Scientist: The target is an exonuclease domain-containing protein, with this sequence: MDRRATVGGHAGLLNVIDLEATCWDGQPPPGEVSEIVEIGLAVVDLDARERVGRHRILVRPTRSRVSAFCTELTGITQAEADRGVSLARACDTLVREHGAGARPWASWGDYDRKQFVRQCAADGVPYPFGHPAERAHTNAKAVFTEAHGLRRRPGMAQALEIAGLPLAGRHHRGVDDAWNIAALVLRLADRDAWPGSC

The starting antibody Fv, numbered sequentially along each chain, is: VH: EVQLVQSGAEVKKPGESLKISCKGSGYEDNNYWIAWVRQMPGKGLEWMGMIKMLNLVIRYSPSFQGQVTISADKSITTAYLQWSSLKASDTAMYYCARVRFSKSLFEQYWGQGTLVTVSS VL: DIVMTQTPLSSPVTLGQPASISCRSSQSLLLYKGYNRLSWLQQRPGQPPRLLIYKASDRASGVPDRFSGSGAGTDFTLKISRVEAEDVGVYYCMQSNPMRLTFGGGTKVEIK

This is the structural model for those sequences.
């Protein structure tokens, strides 16, 4: 019996997402709020056990600026962010080009899901990850922690070391993080620890 | 493997100039900072300033602004700390450290230190 | 400016017993995605500092699991579950900020 076919989103393609957002050394300036500036996407084929897509969507903030602090952490400048698409357009791309409305997705922790929820609501943009989407998202950090019997949830770089995987990428942007998280997902799938994998 | 090799110990007199170096090796890019840290005899660590190797942007601690000059030569992956006129109070161990601030990759490597002795 | 305050200044410990070191920041070190910009360094006698813990709780490569970090925001703790002779040295907390670095005053761990 193929158990991967009994629950939506357990076999086939998975969208692995890592966000970068406007941020500050402390509280945001008055009137500013953290906003997505980059969506890193790695597409995983769980059946083929490989990463099959790598995509970057720059998003233009409208209620915040990219601080020097943010640029150092994310690698994203104000000029780059200014060339981004609207959040609405970015979410439309996720749905139309990457199947986000039906395809399951994952991130390292819950921040990325919560940021999409918050910012889509604030901007009046339809949440892209399907309705009722509560079970479409997997927290890969939690799955990894349980699979390895760890007492504390590791950051991505520590998880790569535990798994014996290299840290890939030259610029350490959101798309590089999504790519590395996807490698961790595949390692979990190989151990039969990823939800919906055999 | 990343290594930071600092120039050798220095014995100087007050009023003399000095330039010490920190040479890095074993890395994939220049997207990191080299920080200079002073440790006076028997004391803790004090950040003096740092330089971004990718674009040579420099940030100084307020306590050291105007007291030292930080620079780098990207072509040989070397950062420098220099004084135009040393004081006896500059006697200390000086470390360089490679620091990467990315949220996903945090690495920190330290040089072996350069002992600077300034005596009248 | 951020001030980092460590306690105790000196921690004499019987071999094999635990040690606990506190660090308090004058400002929150919490960043988006929920990690804290706090590191712990070890400086053994006559050696340069080395990284033990980053992001408040993540062990650096090669660091034994008897070292653990915890805390968030302004209050952080480094614990050594069973102190060994090689753990003698001075421990510093450090906030990692792209604008500046800030060190705590240090805590000397020694065998009594």
């Amino acid at each position: 019996m193929d158990r991967r076919a009994t629950v939506g989103g357990h076999a086939g393609l998975l969208n692995v997402i890592d966000l970068e957002a406007t941020c500050w050394d402390g509280q945001p300036p008055p009137g500013e709020v953290s906003e997505i500036v980059e969506i890193g996407l790695a597409v995983v084929d769980l059946d083929a056990r490989e990463r099959v897509g790598r995509h970057r969507i720059l998003v233009r903030p409208t209620r915040s600026r990219v601080s020097a602090f943010c640029t150092e952490l994310t690698g994203i400048t104000q000029a780059e962010a200014d060339r981004g698409v609207s959040l609405a357009r970015a979410c439309d791309t996720l749905v139309r080009e990457h199947g986000a409305g039906a395809r399951p997705w994952a991130s390292w922790g819950d921040y990325d899901r919560k940021q999409f929820v918050r910012q889509c609501a604030a901007d009046g943009v339809p949440y892209p990850f399907g309705h009722p989407a509560e079970r479409a998202h997997t927290n890969a950090k939690a799955v990894f922690t349980e699979a390895h019997g760890l007492r504390r949830r590791p950051g991505m770089a520590q998880a790569l070391e535990i798994a014996g995987l290299p840290l890939a990428g030259r610029h350490h942007r959101g798309v590089d993080d999504a790519w590395n998280i996807a490698a961790l997902v595949l390692r979990l799938a190989d151990r039969d620890a990823w939800p919906g994998s055999c | 493997e990343v290594q930071l090799v600092q120039s050798g110990a220095e014995v100087k007199k007050p009023g003399e100039s000095l330039k010490i170096s920190c040479k890095g090796s074993g890395y994939e890019d220049n997207n990191y900072w080299i920080a200079w840290v002073r440790q006076m005899p028997g004391k803790g660590l004090e950040w003096m300033g740092m330089i971004k190797m990718l674009n040579l942007v420099i940030r100084y601690s307020p306590s050291f602004q105007g007291q030292v000059t930080i620079s780098a030569d990207k072509s040989i992956t070397t950062a420098y700390l220099q004084w135009s006129s040393l004081k006896a109070s500059d006697t200390a161990m000086y470390y360089c450290a490679r620091v990467r601030f990315s949220k996903s990759l945090f690495e920190q490597y330290w040089g072996q230190g350069t002992l600077v002795t300034v005596s009248s | 400016d951020i001030v980092m305050t460590q306690t105790p200044l000196s921690s004499p410990v019987t071999l094999g017993q635990p040690a606990s070191i506190s660090c308090r920041s004058s400002q929150s070190l919490l960043l988006y995605k929920g990690y804290n910009r706090l590191s712990w360094l070890q400086q053994r006698p006559g050696q340069p500092p080395r990284l033990l813990i980053y992001k408040a709780s993540d062990r650096a490569s090669g660091v034994p699991d008897r070292f653990s970090g915890s805390g968030a925001g302004t209050d952080f703790t480094l614990k050594i579950s069973r102190v060994e002779a090689e753990d003698v040295g001075v421990y510093y907390c450090m906030q990692s900020n792209p604008m500046r670095l800030t060190f705590g005053g240090g805590t000397k761990v020694e065998i009594k």

Colleague: All the structures and binding outcomes here are computer predictions, not measurements.

Scientist: Heavy-chain Lys52, in CDR-H2, forms a salt bridge with target Glu72. Is the K52A variant a better binder than the starting design, our template?

Colleague: No, it is predicted to be a poorer one. Alanine makes no lasting contact with the target, and the likely cost is the lost charge pairing with Glu72. The lysine stays.

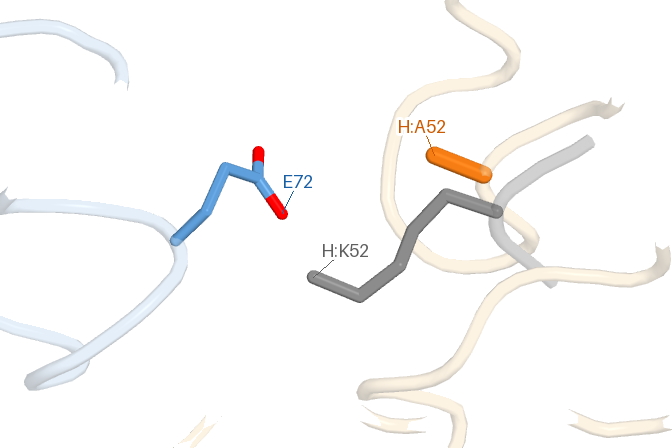
Heavy-chain K52A beside target Glu72, with the old side chain in gray, the new one in orange and the target in blue. These views use one predicted model apiece and draw its polar contacts as dashes; only those that persist from model to model count as bonds in the text.

Scientist: Heavy-chain Arg100, in CDR-H3, has no stable partner on the target. Does R100P improve complementarity?

Colleague: No, predicted binding is about the same. Proline finds no partner either, and although a few light-chain contacts shift, the arginine seems to offer little that could be lost.

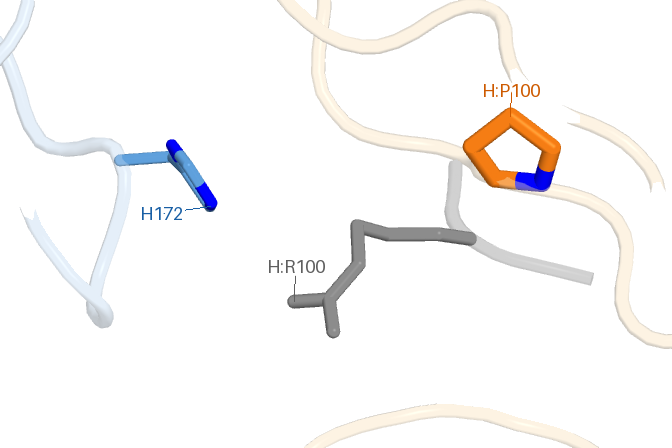
Heavy-chain R100P, shown with target His172.

Scientist: In the same loop, heavy-chain Lys103 makes salt bridges with target Asp18, Glu20 and Asp177. Would K103S strengthen the grip?

Colleague: Yes, the modelled grip is stronger, and this variant becomes the template. Serine hydrogen-bonds to target Glu20, and its backbone bonds with that of target Leu73. Light-chain Lys33 also trades its salt bridge with target Asp112 for one with Glu20. The two lysines may have been crowding one acidic patch, which seems better served by one lysine and a small polar neighbor.

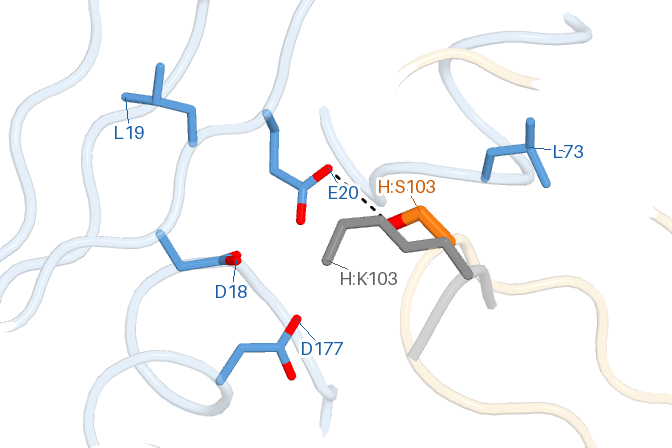
Heavy-chain K103S among target Asp18, Leu19, Glu20, Leu73 and Asp177.

Scientist: Heavy-chain Glu28, in CDR-H1, has no regular contact with the target. How does the E28D variant compare with the template?

Colleague: It is expected to bind much as the template does. The shorter acid only grazes target Arg170, while heavy-chain Asp29 settles against target His171. Keeping the same charge at the fringe of the interface probably alters little, and the template stands.

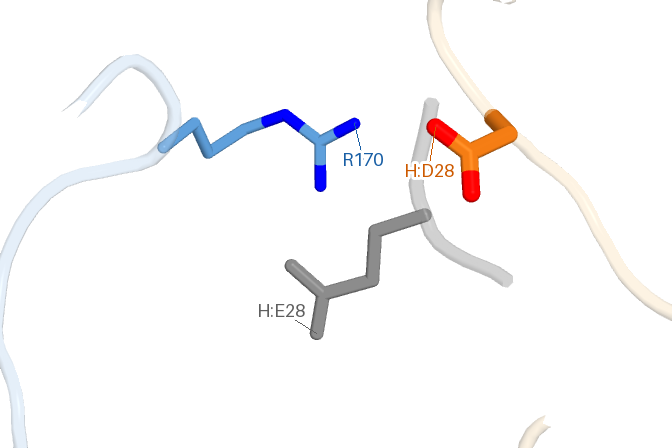
Heavy-chain E28D, shown with target Arg170.

Scientist: In this template, heavy-chain Arg100 just brushes target Arg170 and His172, and heavy-chain Glu28 remains unengaged. Is E28D/R100Y a better binder?

Colleague: Yes, it is predicted to be better, and both changes enter the template. Tyr100 rests against target His172, while Asp28 holds no contact. Since E28D alone makes no clear difference, the tyrosine probably supplies the gain. Ring packing may help, as may removing a positive charge near target Arg170.

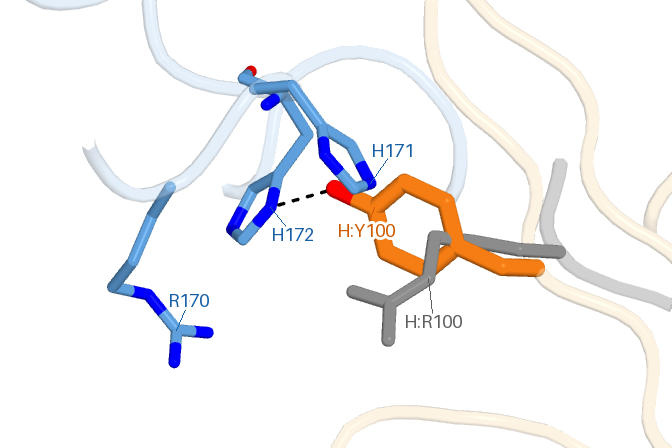
Heavy-chain R100Y with target Arg170, His171 and His172.

Scientist: Heavy-chain Ser104, in CDR-H3, hydrogen-bonds to target Asp177. Does S104R improve the fit?

Colleague: No, predicted binding becomes far worse. Yet arginine forms salt bridges with target Asp176 and Asp177, bonds to the target backbone at Ala168 and Gly169, and lies against His172. Those contacts do not explain the loss. Perhaps fitting a long, charged side chain into a serine's space costs more in strain and lost hydration than the new bonds repay.

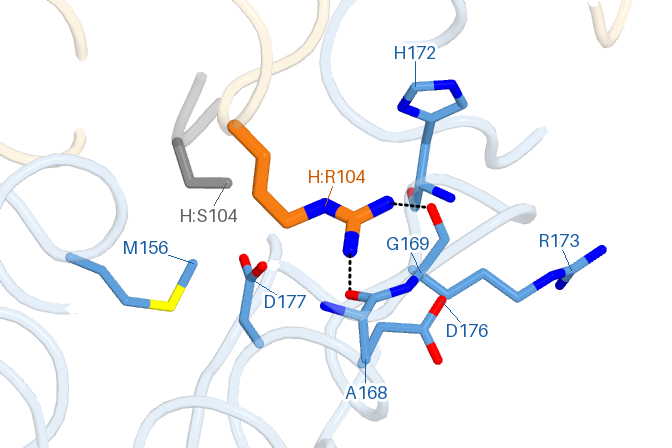
Heavy-chain S104R with target Ala168, Gly169, His172, Asp176 and Asp177.

Scientist: Heavy-chain Asn31, in CDR-H1, has no lasting hold on the target. Would N31Y tighten the grip?

Colleague: No, it greatly weakens the computed grip. Tyrosine packs against target His171 and hydrogen-bonds to it, and further contacts appear elsewhere, so the contacts leave this result unexplained. The ring may be too bulky for this part of the loop.

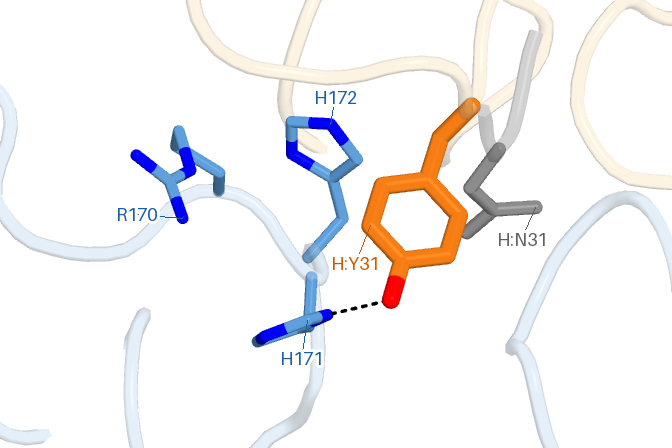
Heavy-chain N31Y near target Arg170, His171 and His172.

Scientist: Heavy-chain Tyr100 leans on target His172. Describe how the Y100H variant binds compared with the template.

Colleague: It is predicted to bind more weakly. Histidine does not keep that contact, and light-chain Met99 loses its packing with target Ala68 and Phe69. The penalty may reflect that wider shift as well as the local loss.

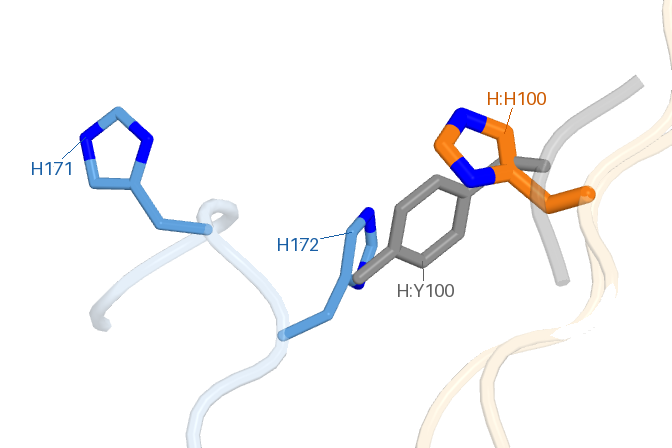
Heavy-chain Y100H with target His171 and His172.

Scientist: Light-chain Arg37, in CDR-L1, lies against target Phe69. Does R37F make a better binder?

Colleague: Yes, by prediction it does, and it becomes the template. Phenylalanine packs with both Phe69 and Leu73 of the target, a hydrophobic patch that plausibly prefers a neutral ring to a charged group. Neighbors adjust too: light-chain Leu31 lets go of target Leu73, and light-chain Tyr32 exchanges its contact with target Tyr111 for packing at Thr74 and a bond to the Ala21 backbone.

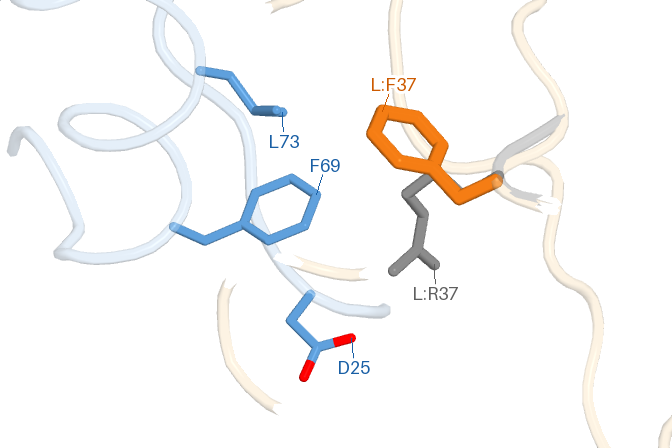
Light-chain R37F with target Asp25, Phe69 and Leu73.

Scientist: In CDR-L2, light-chain Asp58 hydrogen-bonds to the backbone of target Gly155, and light-chain Ser61 skims target Glu161. Does D58E/S61T improve complementarity?

Colleague: No, modelled binding is essentially unchanged. Glutamate keeps the backbone bond, and threonine is as marginal as serine. These conservative changes appear to do the same jobs, and neither is kept.

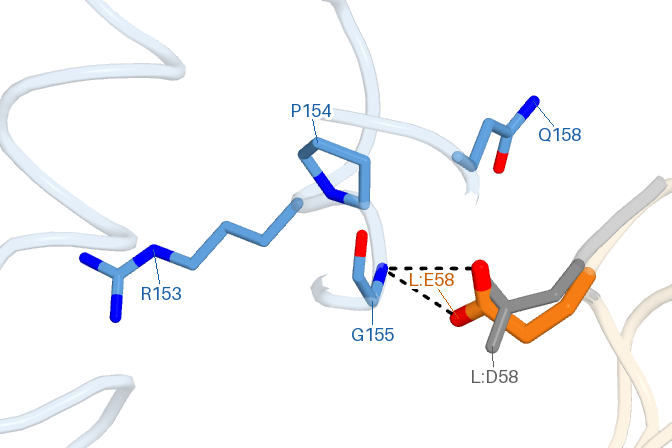
Light-chain D58E with target Arg153, Pro154, Gly155 and Gln158.

Scientist: Light-chain Asn97, in CDR-L3, hydrogen-bonds to target Asp25 and sits against target Phe69. Would N97D strengthen the hold?

Colleague: No, predicted binding stays roughly where it is. Aspartate keeps the packing but puts a negative charge beside target Asp25, and heavy-chain Ser103 and Ser104 lose their hydrogen bonds to the target. New light-chain contacts with target Asp25, Gly155 and Gln158 may offset those costs.

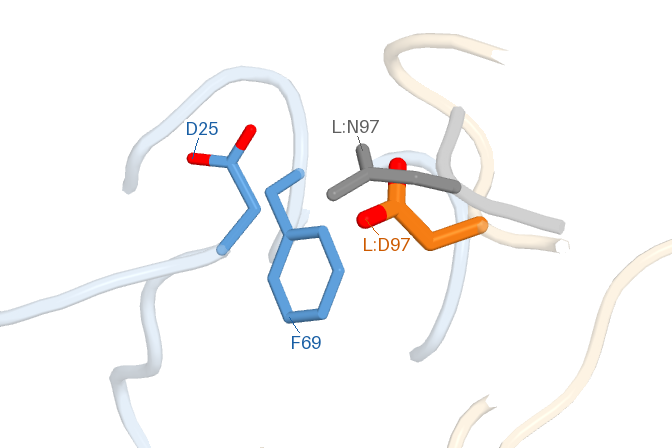
Light-chain N97D beside target Asp25 and Phe69.

Scientist: Light-chain Tyr32, in CDR-L1, hydrogen-bonds to target Glu20 and the Ala21 backbone, and packs with target Ala21, Cys23 and Thr74. How does the Y32I variant bind?

Colleague: More weakly than the template, according to the prediction. Isoleucine finds packing with target Cys23, Ser34 and Tyr111, but both hydrogen bonds disappear. This partly polar site probably needs the tyrosine's reach and hydroxyl group, which a purely hydrophobic branch cannot replace.

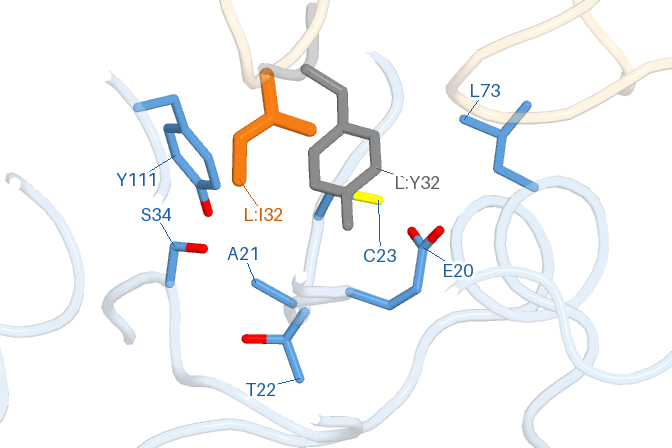
Light-chain Y32I among target Glu20, Ala21, Cys23, Ser34 and Tyr111.

Scientist: Heavy-chain Tyr100 now bonds to the backbone of target Arg170 as well as packing against His172. Is Y100Q a better binder than the template?

Colleague: No, the two are predicted to be on par, although glutamine maintains neither contact. So the ring is not essential, at least in this template, and the earlier gain may owe something to removing arginine. That cannot be the whole story, since proline brings no gain, and the local contacts do not explain why histidine fares worse. Tyrosine stays.

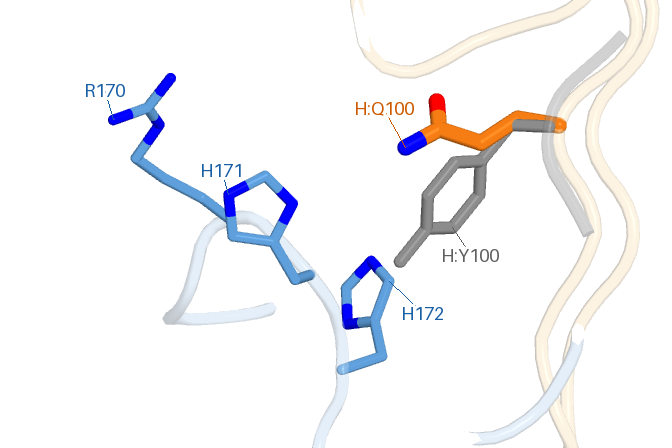
Heavy-chain Y100Q with target Arg170, His171 and His172.

Scientist: Heavy-chain Arg59, in CDR-H2, makes only glancing contact with target Ala68 and Glu72. Does R59L improve the fit?

Colleague: No, computed binding hardly moves. Leucine does not engage the target, and a new salt bridge between heavy-chain Glu107 and target Arg170 brings no clear benefit. The position seems too peripheral to matter much.

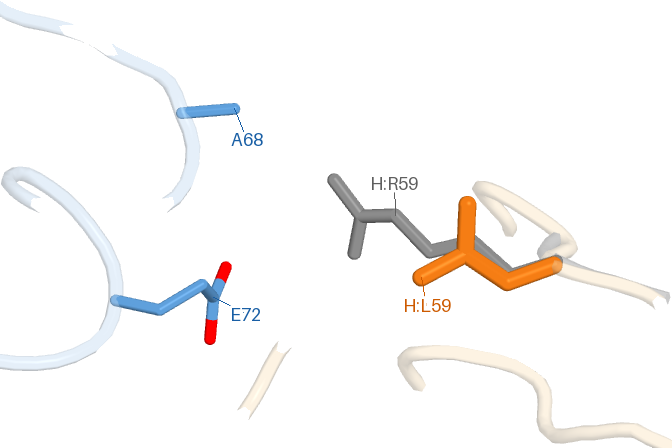
Heavy-chain R59L near target Ala68 and Glu72.

Scientist: Light-chain Asp58 bonds to the backbone of target Gly155, while light-chain Asn97 bonds to target Asp25 and touches Phe69. Would D58N/N97K strengthen the grip?

Colleague: No, the pair weakens the predicted grip. Asn58 keeps the backbone bond, and Lys97 forms a salt bridge with target Asp25. However, light-chain Arg100 loses its own bridge to that aspartate, and light-chain Met99 comes away from target Asp25 and Ala68. Lysine may be displacing useful neighbors, but neither change appears alone, so the loss cannot be pinned on one.

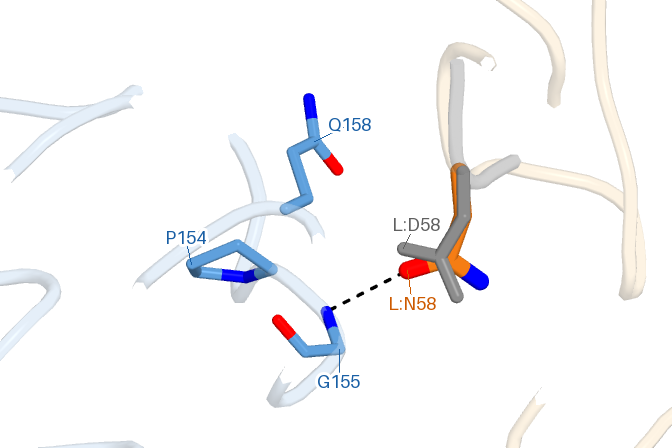
Light-chain D58N with target Pro154, Gly155 and Gln158.

Scientist: Take light-chain Asn97 again, with its contacts to target Asp25 and Phe69. How does N97S compare with the template?

Colleague: It is expected to bind about equally well. Serine scarcely reaches either residue, while light-chain Leu31 picks up packing with target Asp25. Together with N97D, this suggests that the asparagine's hydrogen bond is dispensable.

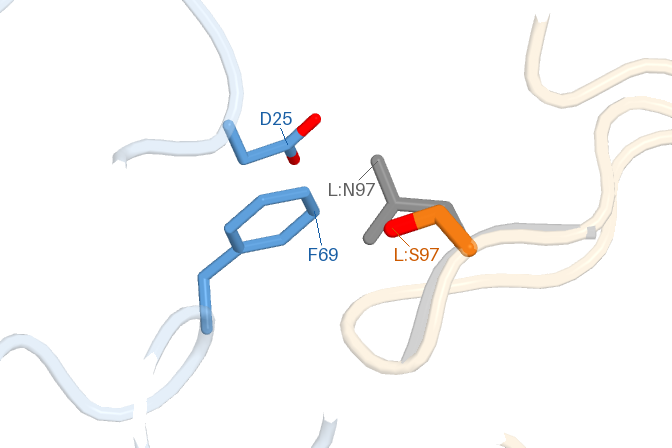
Light-chain N97S beside target Asp25 and Phe69.

Scientist: Light-chain Leu31, in CDR-L1, rests on target Phe69. Is the L31G variant a better binder?

Colleague: No, it is level with the template in predicted binding. Glycine gives up the contact, and light-chain Met99 loses touch with target Ala68. Other light-chain residues, including Phe37 and Pro98, still cover target Phe69, which may make the leucine redundant.

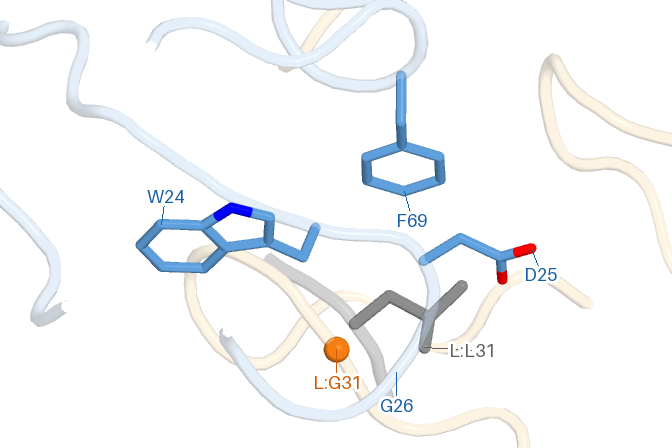
Light-chain L31G with target Trp24, Asp25, Gly26 and Phe69.

Scientist: Which variant ranks best overall?

Colleague: The one with heavy-chain E28D/R100Y/K103S and light-chain R37F. It is predicted to bind far better than the starting design, and its interface is modelled with confidence. Its sequence is: VH: EVQLVQSGAEVKKPGESLKISCKGSGYDDNNYWIAWVRQMPGKGLEWMGMIKMLNLVIRYSPSFQGQVTISADKSITTAYLQWSSLKASDTAMYYCARVYFSSSLFEQYWGQGTLVTVSS VL: DIVMTQTPLSSPVTLGQPASISCRSSQSLLLYKGYNFLSWLQQRPGQPPRLLIYKASDRASGVPDRFSGSGAGTDFTLKISRVEAEDVGVYYCMQSNPMRLTFGGGTKVEIK

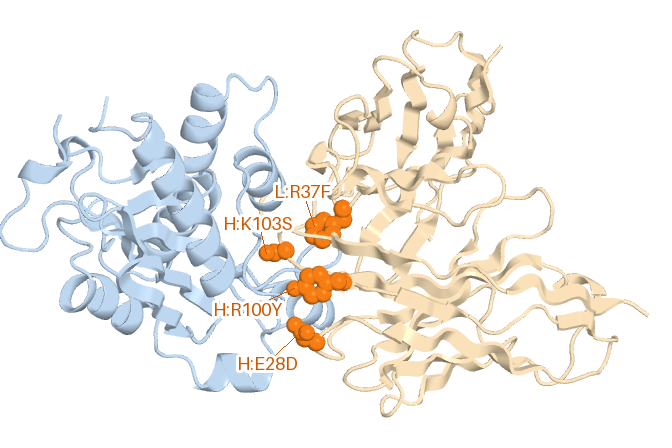
The whole final complex, with the target in pale blue, the binder in pale orange and the side chains that differ from the start as orange spheres.

Scientist: What does this target want from a binder?

Colleague: At the target's acidic patch of Asp18, Glu20 and Asp177, the predictions favor small polar residues at heavy-chain 103 and 104, with light-chain Lys33 supplying the positive charge. Beside them, they prefer light-chain Tyr32, which both packs and hydrogen-bonds, to isoleucine.

On the target helix, they favor hydrophobic cover for Phe69 and Leu73, given by light-chain Phe37 alongside Pro98 and Met99, and a positive partner for target Glu72 at heavy-chain 52. Heavy-chain Trp33 also contacts that glutamate, though no variant tests it. Near target His172, tyrosine or glutamine serves at heavy-chain 100, while histidine does less well. Heavy-chain 28 and 59 and light-chain 31 and 97 show some tolerance.

The predictions argue against arginine at heavy-chain 104 and tyrosine at heavy-chain 31 above all, and also against light-chain D58N/N97K. Each makes new contacts yet lowers predicted binding, so a side chain's suitability in size and charge appears to matter more than how much of the target it touches.